Designing a minibinder against a DUF4283 domain-containing protein

The target is a DUF4283 domain-containing protein from Magnoliopsida.

Target sequence: MAMEIVRNERAGAEVVYGAEACYQHSVDLLQELGFPKGVLPLKDLEECGRVRETGFIWMKLKVPYEHLFKEIGSRVSYGTEFTAYVERLKMKKMTGVKSKQLMVWVPITEMSMDEPESSKIHFKSSFGMGRSFPVSAFQNGE

Starting binder: NKILDDFIANVRNSLFEFRIFARRIIRRYERAVRRGSRRGARRAIRRMRILIAVLISHLIYDTREFIKDLIEEARSQ

All structures and binding changes here are computed predictions, not laboratory measurements.

1. Binder N13 has no steady partner, F21 rests on target G128 and M129, and V54 meets target Q101 and M129. Does N13R+F21N+V54I gain or lose affinity? It gains greatly in predicted affinity and becomes the working design. N21 hydrogen-bonds to the target's F127 backbone, I54 additionally reaches target V106 and F127, and R13 grazes target S132. Fuller packing and the new bond probably help, though their contributions cannot be separated.

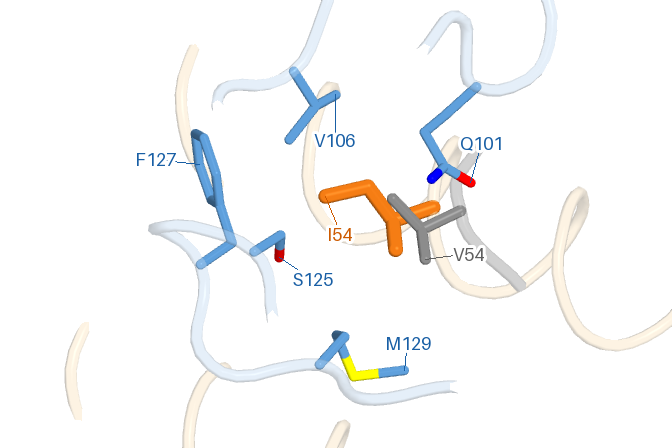
V54I is shown with the old side chain gray, the new one orange, and target Q101, V106, F127 and M129 blue. Each close-up shows one of several predicted models, with close polar atoms joined by dashes; the text counts only contacts that most of the models share.

2. Binder S14 grazes target M129, while N21 bonds to the target's F127 backbone and touches G128. Would S14A+N21L disrupt binding? Yes, predicted binding weakens. A14 still grazes target M129, and L21 lies against G128 and M129. Leucine's side chain cannot hydrogen-bond, a plausible cause.

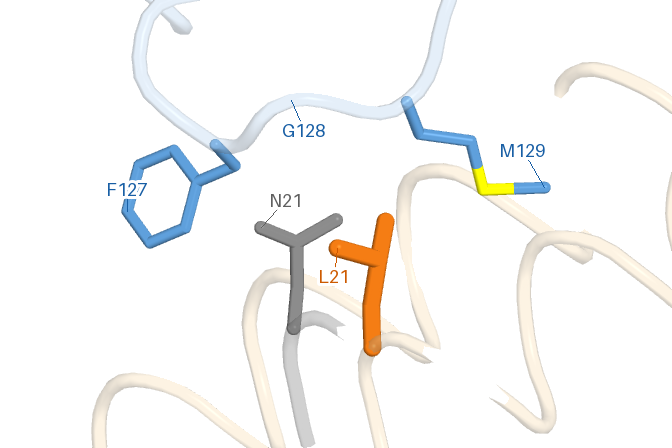
N21L is shown beside target F127, G128 and M129.

3. Binder S14 skims target M129, and I54 nestles among target Q101, V106, F127 and M129. Is S14D+I54L worth synthesizing for tighter binding? No, it is predicted to bind far worse. D14 remains peripheral, while L54 loses target M129. Leucine's different branching may fit poorly, though the added charge could also matter.

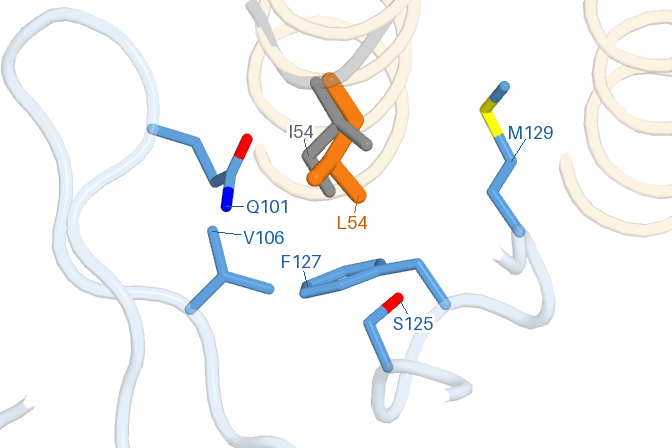
I54L is shown among target Q101, V106, F127 and M129.

4. Binder N21 engages target F127 and G128, and Y61 lies against target I72, R131 and F133. Does N21Y+Y61Q bind more tightly than the working design? No, far less tightly in the prediction. Y21 and Q61 bond to the target backbone at G128 and I72, respectively, and salt bridges form elsewhere. These apparently cannot offset added bulk at 21 or the missing ring at 61.

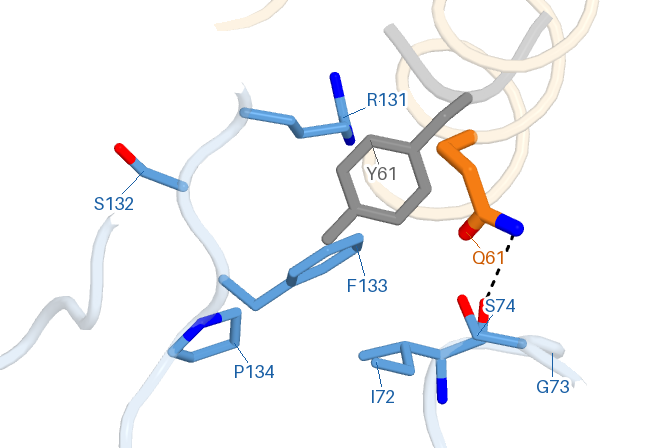
Y61Q is shown near target I72, R131 and F133.

5. Binder E17 and N21 bond to the target backbone at G130 and F127, while I54 touches target Q101, V106, F127 and M129. Is E17N+N21F+I54L bad news for binding? Yes, predicted binding suffers badly. N17 has no stable contact, F21 covers target F127 through M129, and L54 keeps only target Q101 and V106. Lost backbone bonds and thinner packing are likely causes.

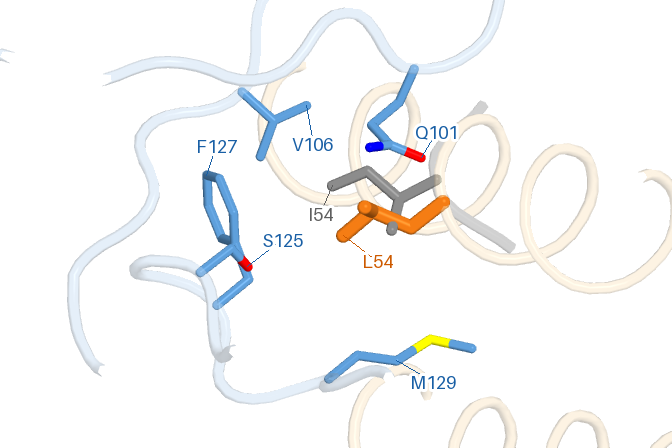
I54L appears with target Q101, V106, F127 and M129.

6. Binder R13 brushes target S132, I54 sits between target Q101, V106, F127 and M129, and L55 also touches M129. Does R13K+I54T+L55I raise or lower affinity? Computed affinity falls sharply. K13 has no steady partner, and T54 and I55 touch only target M129. Small, polar threonine probably suits this greasy patch poorly.

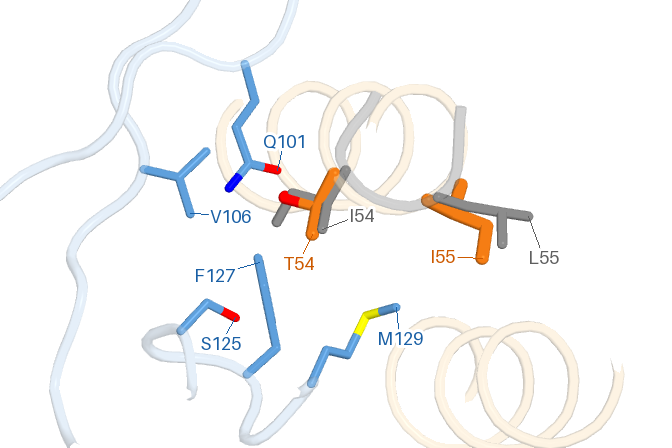
I54T+L55I is shown with target Q101, V106, F127 and M129.

7. Binder L51 and I54 share target F127 and M129, I54 also meets Q101 and V106, and binder R64 has no lasting contact. Would L51F+I54A+R64E disrupt binding? Yes, modelled binding is severely disrupted. F51 keeps the same partners and E64 stays free, but A54 loses target Q101 and M129. Alanine may leave the site underfilled.

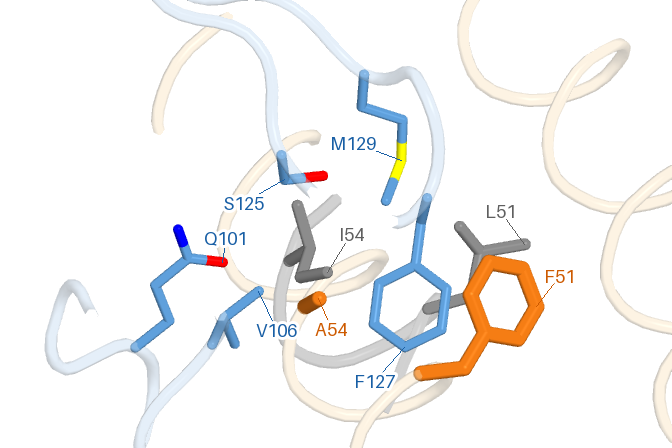
L51F+I54A is shown with target Q101, V106, F127 and M129.

8. Binder S14 lightly touches target M129, and Y61 leans on target I72, R131 and F133. Is S14M+Y61W worth making for tighter binding? No, it is expected to bind worse. M14 stays marginal, while W61 keeps tyrosine's partners and bonds to the target's S132 backbone. However, binder E17 loses its bond to target G130, so shifts along the first helix may outweigh that addition.

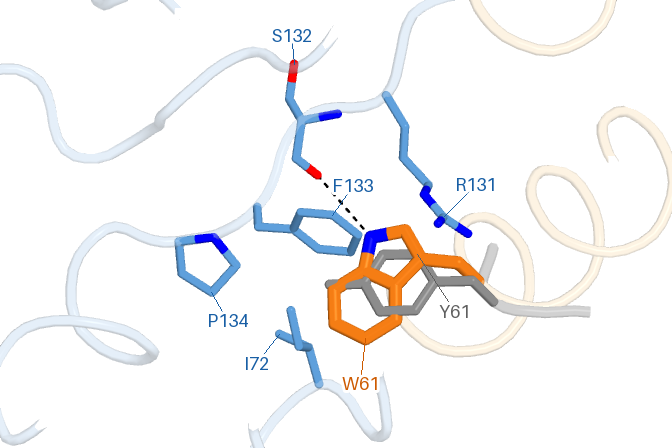
Y61W is shown near target I72, R131, S132 and F133.

9. Binder R13 grazes target S132, H58 lies along target M129 through R131, and Y61 contacts target I72, R131 and F133. Does R13L+H58F+Y61V bind more tightly than the working design? No, predicted binding is looser. L13 disengages, F58 keeps histidine's partners, and V61 retains only target R131. Valine is probably too short to span this surface.

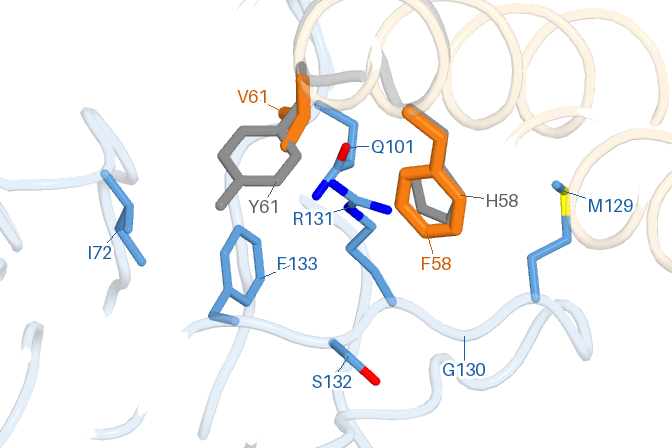
H58F+Y61V is shown with target I72, M129, G130, R131 and F133.

10. Binder E17 bonds to the target's G130 backbone, and A53 touches target L102. Does E17L+A53I spell trouble for binding? Yes, computed binding drops steeply. L17 rests on target M129, and I53 extends to target V104. Losing glutamate's backbone bond may cost more than the new nonpolar contacts return.

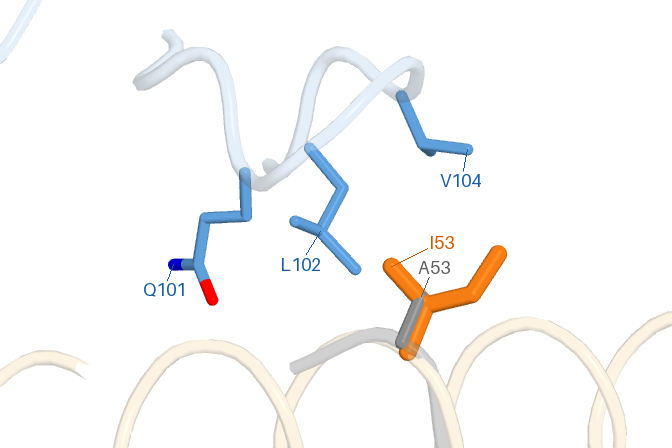
A53I is shown beside target Q101, L102 and V104.

11. Binder I50 meets target V104 and F127, while Y61 meets target I72, R131 and F133. Does I50L+Y61F gain or lose affinity? It loses a great deal of predicted affinity. L50 trades target V104 for V106, and F61 loses target I72. Both substitutions look conservative, which suggests that branching at 50 or the hydroxyl at 61 matters.

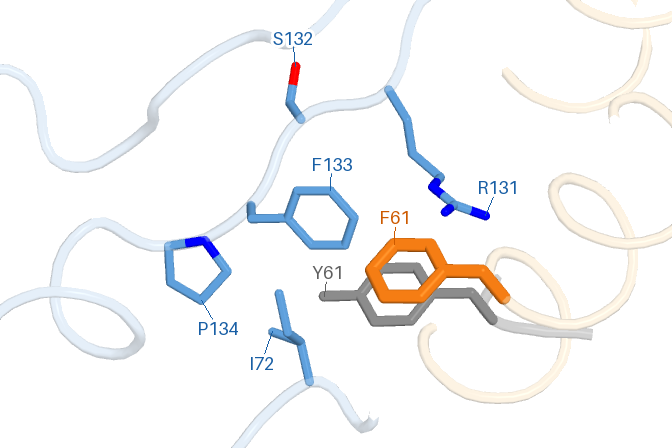
Y61F is shown near target I72, R131 and F133.

12. Binder E17 and N21 hold the target backbone at G130 and F127. Would E17T+N21Y disturb binding? Yes, predicted binding is much weaker. T17 touches target M129, and Y21 covers target G128 and M129, but both hydrogen bonds vanish. This stretch of backbone seems to favor well-placed polar partners over packing alone.

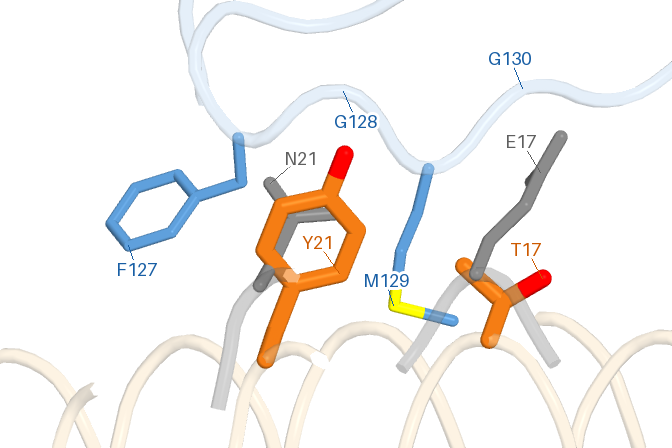
E17T+N21Y is shown along target F127, G128, M129 and G130.

13. Binder A53 contacts target L102, L55 contacts target M129, and R64 has no regular partner. Is A53K+L55Y+R64D worth synthesizing for tighter binding? Probably not: predicted binding is about the same, so the working design stays. K53 adds target V104, Y55 keeps M129, and D64 remains free. These positions seem tolerant, unless opposing effects cancel.

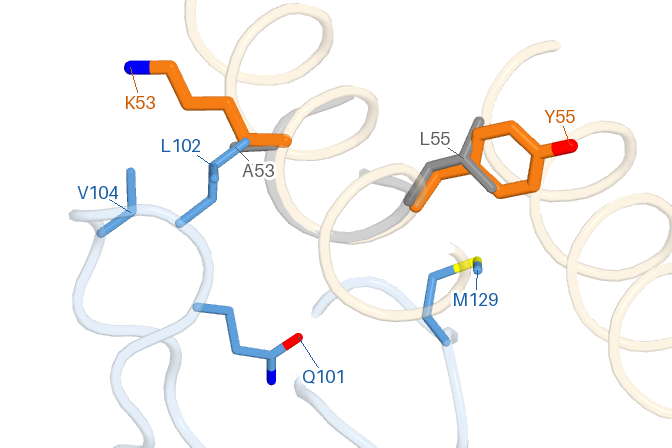
A53K+L55Y is shown with target Q101, L102, V104 and M129.

14. Binder N21 engages target F127 and G128, I50 touches target V104 and F127, and Y61 spans target I72, R131 and F133. Does N21V+I50L+Y61D bind more tightly than the working design? No, modelled binding is far weaker. V21 touches target F127 without bonding, L50 keeps the same partners, and D61 forms a salt bridge with target R131 but loses I72. The charge pair apparently cannot make up for the lost ring and backbone bond.

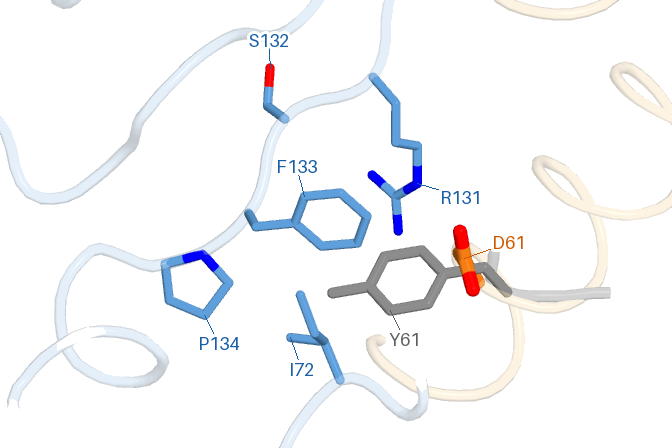
Y61D is shown near target I72, R131 and F133.

15. Binder A53 rests on target L102, and H58 runs along target M129, G130 and R131. Is A53I+H58D bad news for binding? No, good news: predicted binding rises, and this becomes the working design. I53 adds target V104, D58 forms a salt bridge with target R131, and binder N21 now bonds to the target's G128 backbone. The charge pair is a plausible contributor, since A53I also appears in the losing round 10, but neither substitution is tested alone.

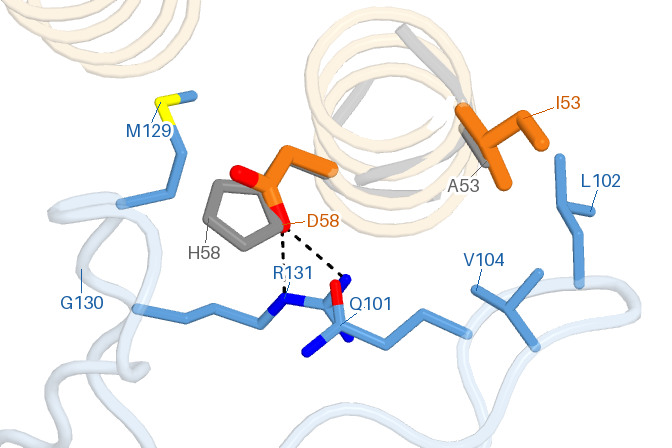
A53I+H58D is shown with target L102, V104, M129 and R131.

16. Binder N21 bonds to the target's G128 backbone, and R47 leans on target F127. Does N21H+R47Y raise or lower affinity? It lowers predicted affinity. H21 and Y47 preserve those interactions, and binder S57 gains a hydrogen bond to target Q101, so the contacts do not explain the decline.

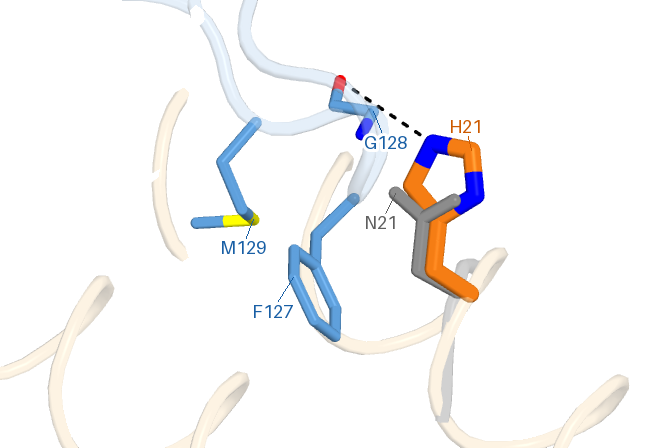
N21H is shown beside target F127, G128 and M129.

The best design comes from round 15. It carries N13R+F21N+A53I+V54I+H58D and is predicted to bind far better than the starting binder.

Final binder: NKILDDFIANVRRSLFEFRINARRIIRRYERAVRRGSRRGARRAIRRMRILIIILISDLIYDTREFIKDLIEEARSQ

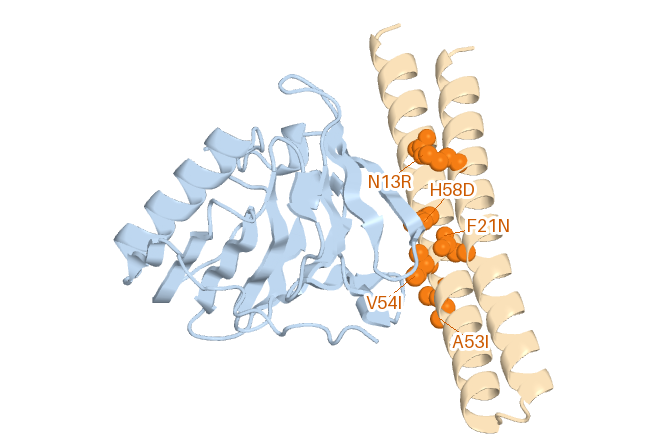
The final complex shows the target in pale blue, the binder in pale orange, and side chains that differ from the start as orange spheres.

The predictions favor a binder whose second helix covers the target's nonpolar L102, V104, V106, F127 and M129 with aliphatic side chains, notably I50, I53 and I54. Further along that helix, they favor an acidic D58 facing target R131, and Y61 spanning target I72, R131 and F133. On the first helix, they favor polar E17 and N21, which hydrogen-bond to the target backbone at G130 and G128.

Because every round combines substitutions, the role of each position remains an inference. Even so, the predictions argue against shortening or rebranching binder I54, putting leucine at 50, replacing E17 with a shorter or nonpolar residue, placing a ring or greasy side chain at 21, or exchanging Y61, even for another aromatic residue.